Mutating a nanobody against a Salmonella leucine-rich repeat protein

The target is a leucine-rich repeat domain-containing protein from Salmonella enterica, possibly a single domain of it: MFDLIKHLNENDIEHTVSDLGNITVTGNLDLRHVSGVDALPDNLTVVGALNLSYTSITNLPDNLTFSSLDLRDTSITNLPDNLTVGEVVFLSRSSTITIPDNFSGTTVFLDA

The starting nanobody, numbered sequentially along the chain like the target: EVQLVESGGGLVQAGGSLRLSCVASGIDIEDSILAWYRQPPGNERDWVATIYRSSKVYADSVKGRFTVSRDNAKNTLYLQMNSLEPEDTATYYCWDFEDNIWGQGTLVTVSS

All structures and binding effects here are computed predictions, not measurements.

When p.Tyr52Lys is introduced into the starting design, which is the first reference, predicted binding declines sharply. The binder's Tyr52, in CDR2, rests against target Arg72 and Leu110, whereas the lysine mutant has no reliable docked position. Losing a flat ring and bringing a positive charge near an arginine could both contribute. Tyr52 stays.

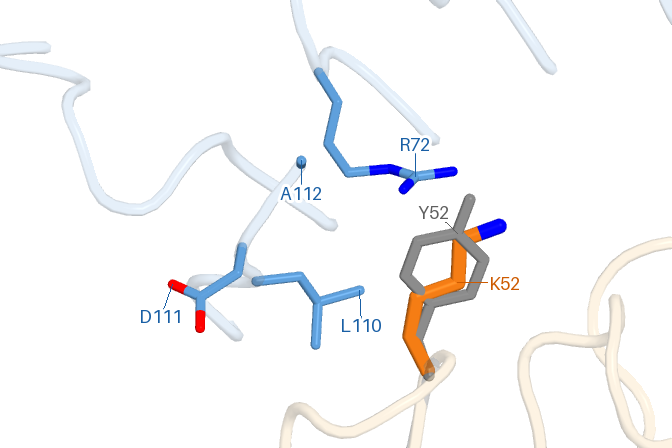
The p.Tyr52Lys mutant is laid onto the reference pose near target Arg72 and Leu110, with the old side chain gray, the new one orange and target residues blue. In every panel, a dashed line is a polar contact in that particular model; the text counts only contacts that most of the models share.

The p.Asn100Thr mutant is predicted to bind far worse and is dropped. Asn100, in the binder's CDR3, lies against target Gly48, and with threonine the complex cannot be placed with confidence. A glycine lets neighbors come close to its backbone, so a side chain that branches early may fit poorly, though one lost contact hardly explains so large an effect.

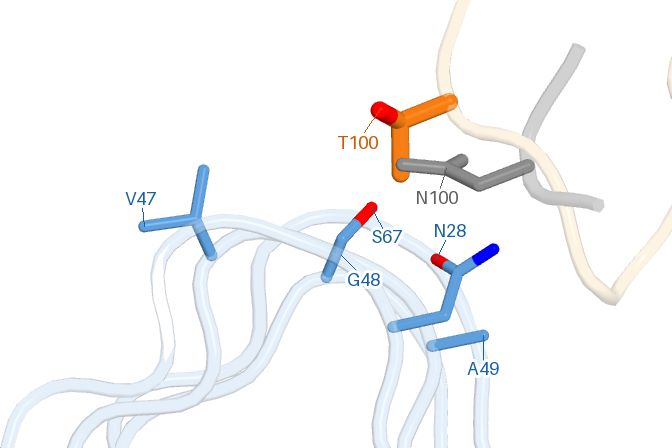
The p.Asn100Thr site is shown with target Val47, Gly48 and Ala49.

Once p.Val57Phe is made, the modelled interaction is severely undermined. The binder's Val57, in CDR2, makes a small hydrophobic contact with target Val108, and the mutant yields no dependable binding mode. Phenylalanine is also hydrophobic, so its bulk is the likelier problem. The reference is unchanged.

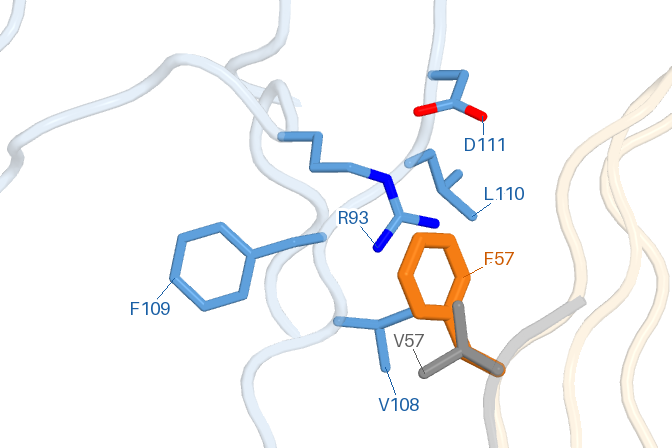
The p.Val57Phe mutant is overlaid on the reference pose beside target Val108, Phe109 and Leu110.

The combination p.Thr50Tyr + p.Trp95Arg + p.Phe97Leu is likely a major setback for predicted binding. In the reference, CDR2 residue Thr50 touches target Val108. In CDR3, Trp95 covers target Ser68, Val88 and Phe90, while Phe97 spreads over target Ala49, Asn51, Ser68, Leu69, Asp70 and Phe90. The mutant has no trustworthy pose. Removing both aromatic side chains from these strands plausibly hurts, but the three mutations cannot be separated here, and none is kept.

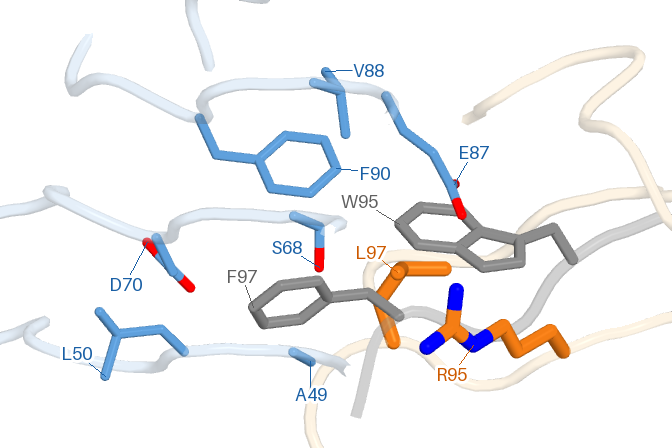
The p.Trp95Arg and p.Phe97Leu mutations are shown with target Ala49, Ser68, Asp70, Val88 and Phe90.

The computed effect of p.Ser55Asp on binding is favorable. The binder's Ser55, in CDR2, hydrogen-bonds to target Arg93. Aspartate turns this into a salt bridge, adds a hydrogen bond to the backbone of target Asp111 and sits against target Leu110. It also comes close to the negative charge of Asp111, but the new interactions apparently outweigh that repulsion. This mutant becomes the reference.

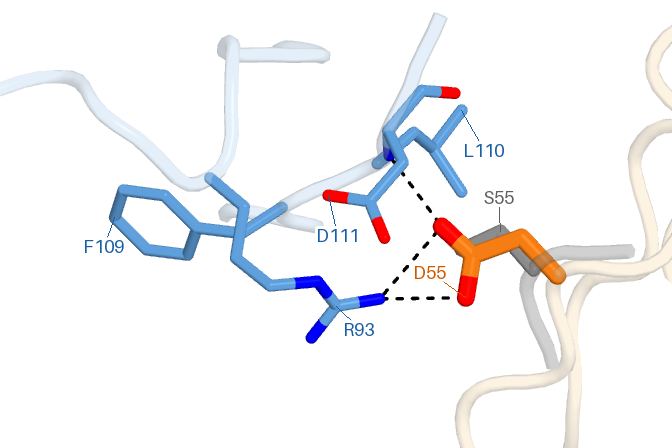
The p.Ser55Asp site is shown with target Arg93, Leu110 and Asp111.

When p.Thr50Pro is introduced into the reference, predicted binding improves. Proline keeps threonine's contact with target Val108, and the changes appear elsewhere. Binder Ile33 reaches target Arg72, binder Val57 reaches target Leu110, and the backbone of binder Lys56 hydrogen-bonds to target Arg93, while binder Trp47 leaves target Thr106. Proline is nonpolar and restricts the backbone, so it may seat CDR2 a little differently. Pro50 is carried forward.

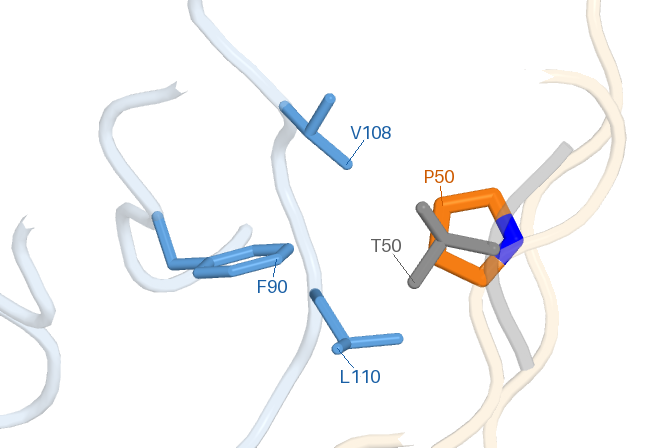
The p.Thr50Pro site is shown with target Phe90, Val108 and Leu110.

The p.Phe97Leu mutant, now with that mutation on its own, is expected to bind much more weakly and is discarded. The binder's Phe97 spans target Ala49, Asn51, Ser68, Leu69, Asp70 and Phe90, but leucine holds only Phe90. A new backbone hydrogen bond from binder Glu98 to target Asn28 does not compensate. This patch seems to need a broad, flat ring, and the same loss may have contributed to the earlier triple mutant's decline.

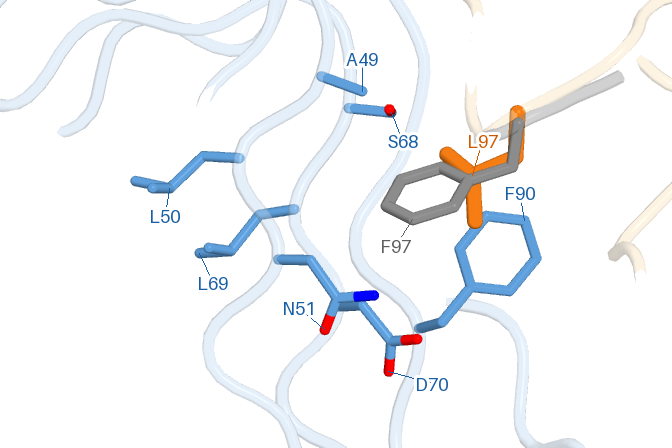
The p.Phe97Leu site is shown with target Ala49, Asn51, Ser68, Leu69, Asp70 and Phe90.

Once p.Tyr52His + p.Lys56Glu + p.Glu98Asp is made, the predicted interaction is strengthened. In the reference, binder Tyr52 hydrogen-bonds to target Arg32 and lies against target Arg72, Leu110 and Ala112. Histidine keeps that packing and hydrogen-bonds to Arg72 instead. Binder Glu56 retains the backbone bond to target Arg93, and binder Asp98, like the glutamate before it, only grazes the target.

Nearby, binder Arg53 settles against target Ala112 and binder Ser54 hydrogen-bonds to its backbone. Binder Ile33 loses target Leu110, and binder Val57 loosens from Val108 and Leu110. The gain cannot be assigned to one mutation, and all three enter the reference.

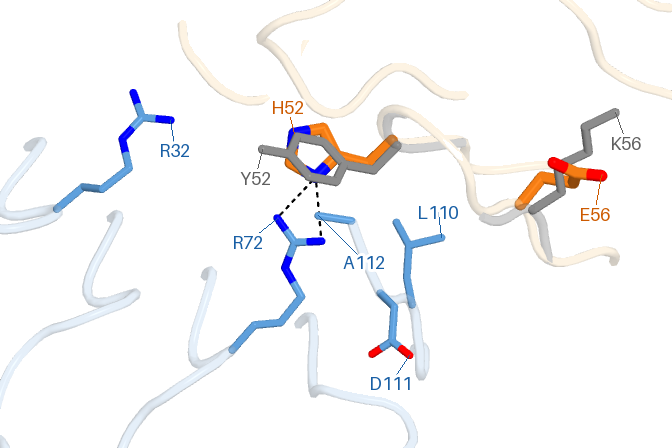
The p.Tyr52His and p.Lys56Glu mutations are shown with target Arg32, Arg72, Leu110 and Ala112.

The combination p.Leu34Thr + p.His52Tyr + p.Lys56 restoration, p.Glu56Lys, is likely a wash for predicted binding. Binder position 34, in CDR1, has no stable target contact with either residue. Tyr52 packs as histidine does but lacks the hydrogen bond to target Arg72, and Lys56 keeps the backbone bond to target Arg93. Binder Ile33 regains target Leu110, while binder Pro50 loses target Val108 and binder Arg53 and Ser54 lose target Ala112. Two of the previous mutations are undone at no clear cost, which suggests that either ring serves at 52. The reference stands.

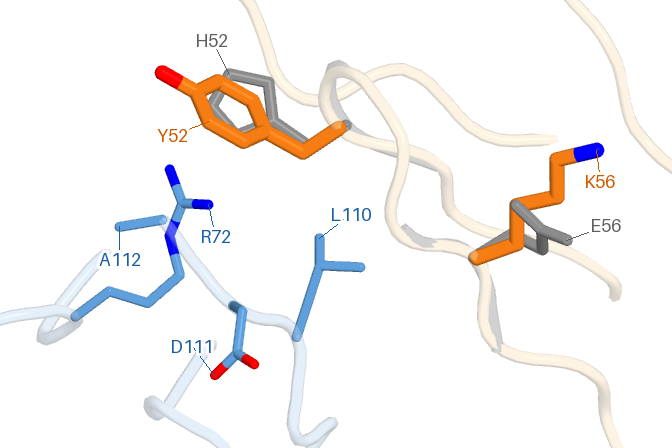
The p.His52Tyr and p.Glu56Lys mutations are shown with target Arg72, Leu110 and Ala112.

The computed effect of p.Pro50Phe on binding is essentially nil. The binder's Pro50 touches target Phe90 and Val108, and phenylalanine extends this to Val88. Binder Ile33 and Val57 recover target Leu110 and Val108, respectively, while binder Ser54 loses its bond to target Ala112. The hydrophobic patch appears to have room for a ring, but the added contact brings no net gain. Pro50 stays.

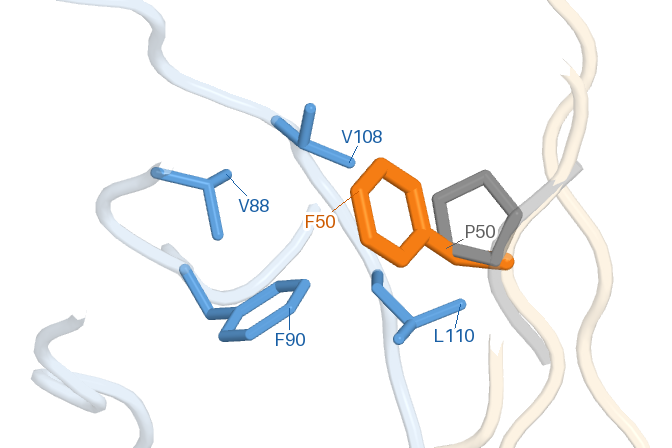
The p.Pro50Phe site is shown with target Val88, Phe90, Val108 and Leu110.

When p.Asp55Arg is introduced into the reference, predicted binding falls steeply. The binder's Asp55 pairs with target Arg93 and bonds to the backbone of target Asp111, whereas the arginine mutant finds no convincing pose. Arginine might have paired with Asp111, but the order of aspartate over serine over arginine suggests that Arg93 sets the charge preference. The extra length may hurt too. Asp55 is retained.

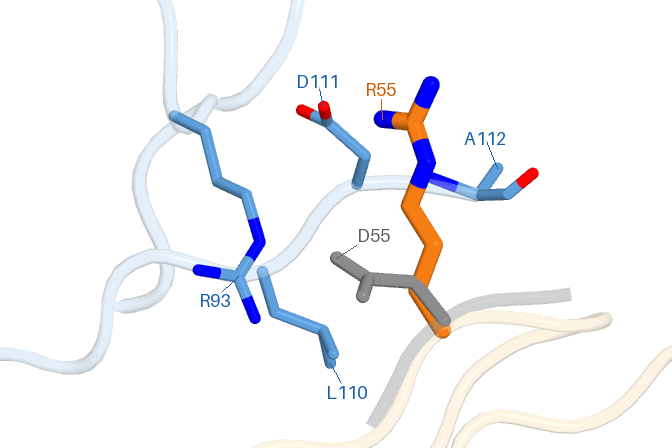
The p.Asp55Arg mutant is laid onto the reference pose near target Arg93, Leu110 and Asp111.

The p.Asp98Thr mutant shows neither gain nor loss in predicted binding. The binder's Asp98, in CDR3, only brushes target Asn28, Arg32, Ala49 and Asn51, and threonine brushes just Asn28 and Ala49. The negative charge seems dispensable at this peripheral position. The reference keeps Asp98.

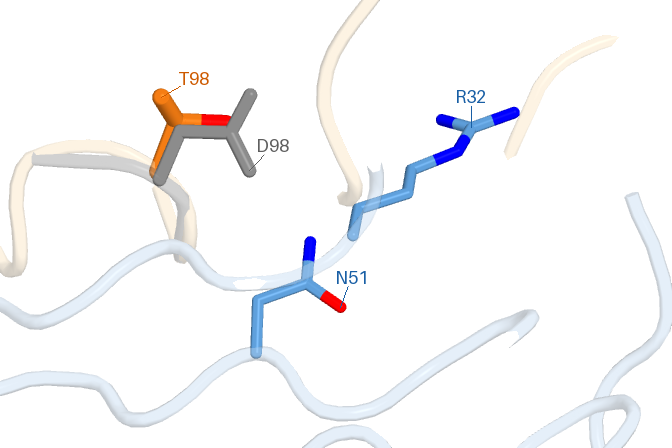
The p.Asp98Thr site is shown with target Arg32 and Asn51.

Once p.Val57Trp is made, the modelled interaction is greatly weakened. Binder Val57 by now only skims target Arg93, Val108, Phe109 and Leu110. Tryptophan presses on Val108, and binder Trp47 gains target Val88 and Phe90. However, binder Trp95 loses target Val88, binder Trp102 loses target Glu87, and binder Ser54 loses its bond to target Ala112. Such scattered changes suggest that the large ring shifts the whole nanobody, in line with the poor result for phenylalanine here. Val57 stays.

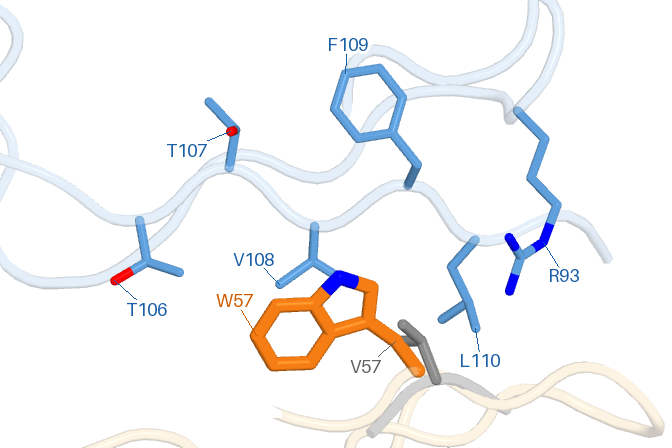
The p.Val57Trp site is shown with target Arg93, Thr106, Val108 and Leu110.

The mutation p.Glu56Gln is likely neutral for predicted binding. The binder's residue 56 hydrogen-bonds to target Arg93 through its backbone, which glutamine does equally well. Binder Pro50 slips off target Val108 and the bond from binder Ser54 to target Ala112 disappears, without a clear penalty. The mutation is not adopted.

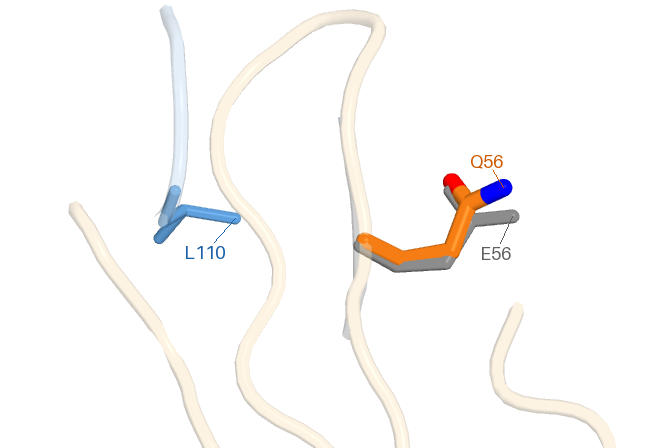
The p.Glu56Gln site is shown with target Leu110.

The computed effect of p.His52Arg on binding is strongly unfavorable. The binder's His52 hydrogen-bonds to target Arg72 and nestles against it, Leu110 and Ala112. With arginine, no credible complex emerges. Lysine and arginine both fare badly here while tyrosine and histidine are accepted, so the site probably favors a ring over a long cation beside Arg72. His52 remains.

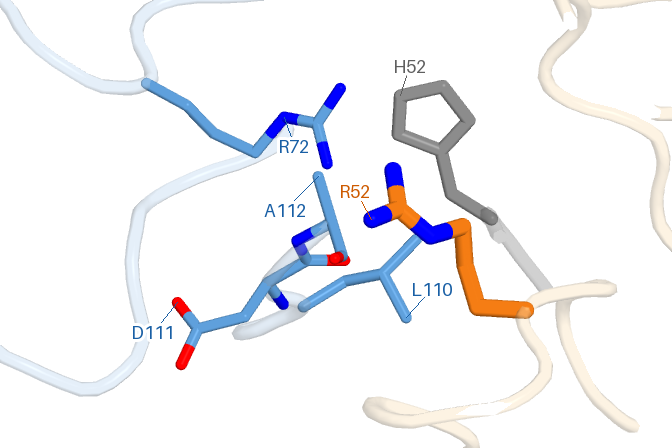
The p.His52Arg mutant is overlaid on the reference pose near target Arg72, Leu110 and Ala112.

When p.Ser54Val is introduced into the reference, predicted binding drops substantially. The binder's Ser54, in CDR2, hydrogen-bonds to the backbone of target Ala112, while valine makes no lasting contact. Other mutants lose that bond harmlessly, so it is unlikely to be the whole cause. Here binder Arg53 also leaves Ala112, and target Arg93 loses both its packing against binder Asp55 and its bond to the backbone of binder Glu56. Binder Ile33 and Val57 regain target Leu110 and Val108, to little avail. The branched valine may distort the CDR2 turn, and it is not kept.

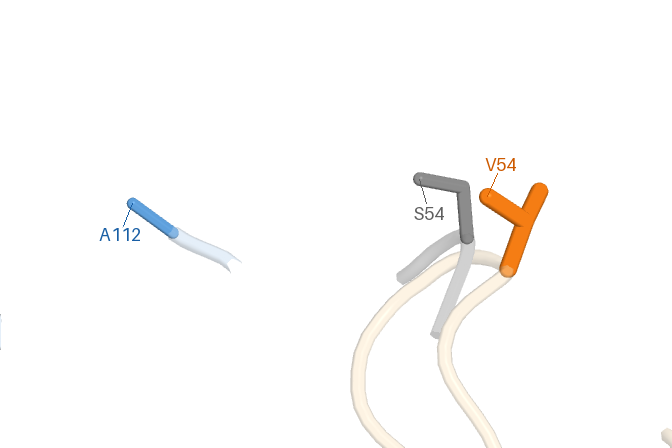
The p.Ser54Val site is shown with target Ala112.

The p.Glu56Arg mutant is expected to bind about as well as the reference. The backbone bond to target Arg93 persists, and only the bond from binder Ser54 to target Ala112 is lost. Acidic, neutral and basic residues all perform similarly at binder position 56, as would fit a contact made by the main chain. Glu56 stays.

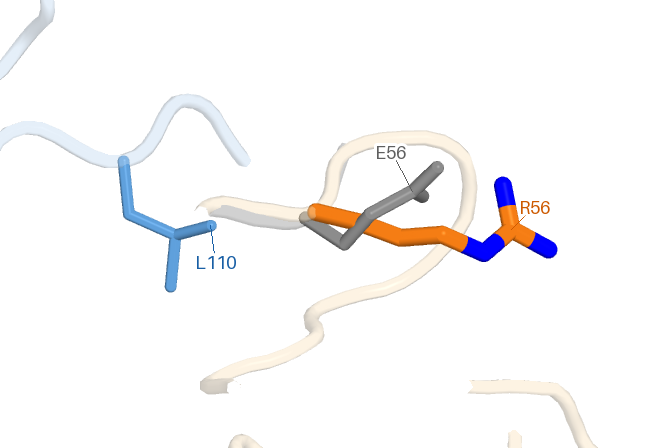
The p.Glu56Arg site is shown with target Leu110.

Once p.Ile33Arg is made, the predicted interaction is badly undermined. The binder's Ile33, in CDR1, fits against target Arg72 and Phe90, and the mutant cannot be docked with any certainty. Replacing a compact hydrophobic residue with a long cation probably spoils the packing on Phe90 and repels Arg72. The mutation is dropped.

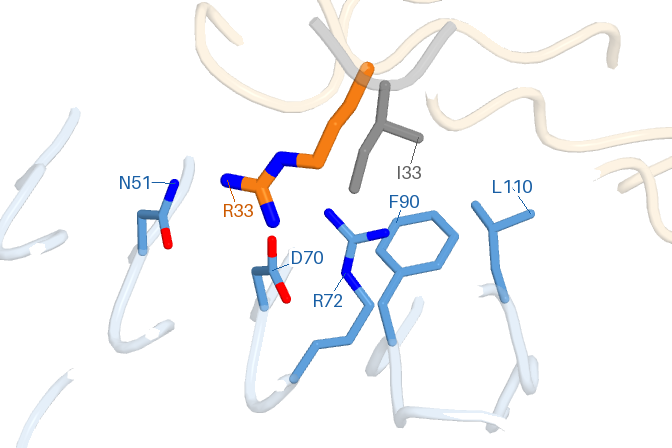
The p.Ile33Arg mutant is laid onto the reference pose near target Asp70, Arg72 and Phe90.

The best design overall carries p.Thr50Pro + p.Tyr52His + p.Ser55Asp + p.Lys56Glu + p.Glu98Asp. Its interface is modelled with confidence, and it is predicted to bind far better than the starting design.

Final sequence: EVQLVESGGGLVQAGGSLRLSCVASGIDIEDSILAWYRQPPGNERDWVAPIHRSDEVYADSVKGRFTVSRDNAKNTLYLQMNSLEPEDTATYYCWDFDDNIWGQGTLVTVSS

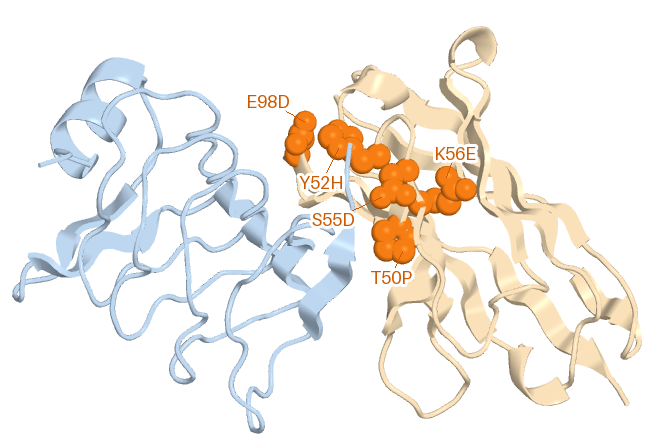
The whole final complex is shown with the target pale blue, the binder pale orange and the side chains that differ from the start as orange spheres.

For this target, the predictions favor a binder that covers the strands around target Phe90 with aromatic and hydrophobic side chains. Binder Phe97 makes the broadest contact and needs its ring, with Trp95 beside it and Ile33 against target Phe90 and Arg72. Binder position 50 does better with proline or phenylalanine than with threonine. Framework residues Arg45 and Trp102 meet target Glu87 and Trp47 meets target Val108, although none of the three is tested by mutation.

Around target Arg72, Arg93 and the end of the chain, the predictions favor histidine or tyrosine at binder position 52, serine at 54 and aspartate at 55. Binder positions 56 and 98 tolerate varied side chains. The changes to avoid are long positive side chains at binder positions 33, 52 and 55, large rings at 57, leucine at 97, and the branched valine at 54 or threonine at 100.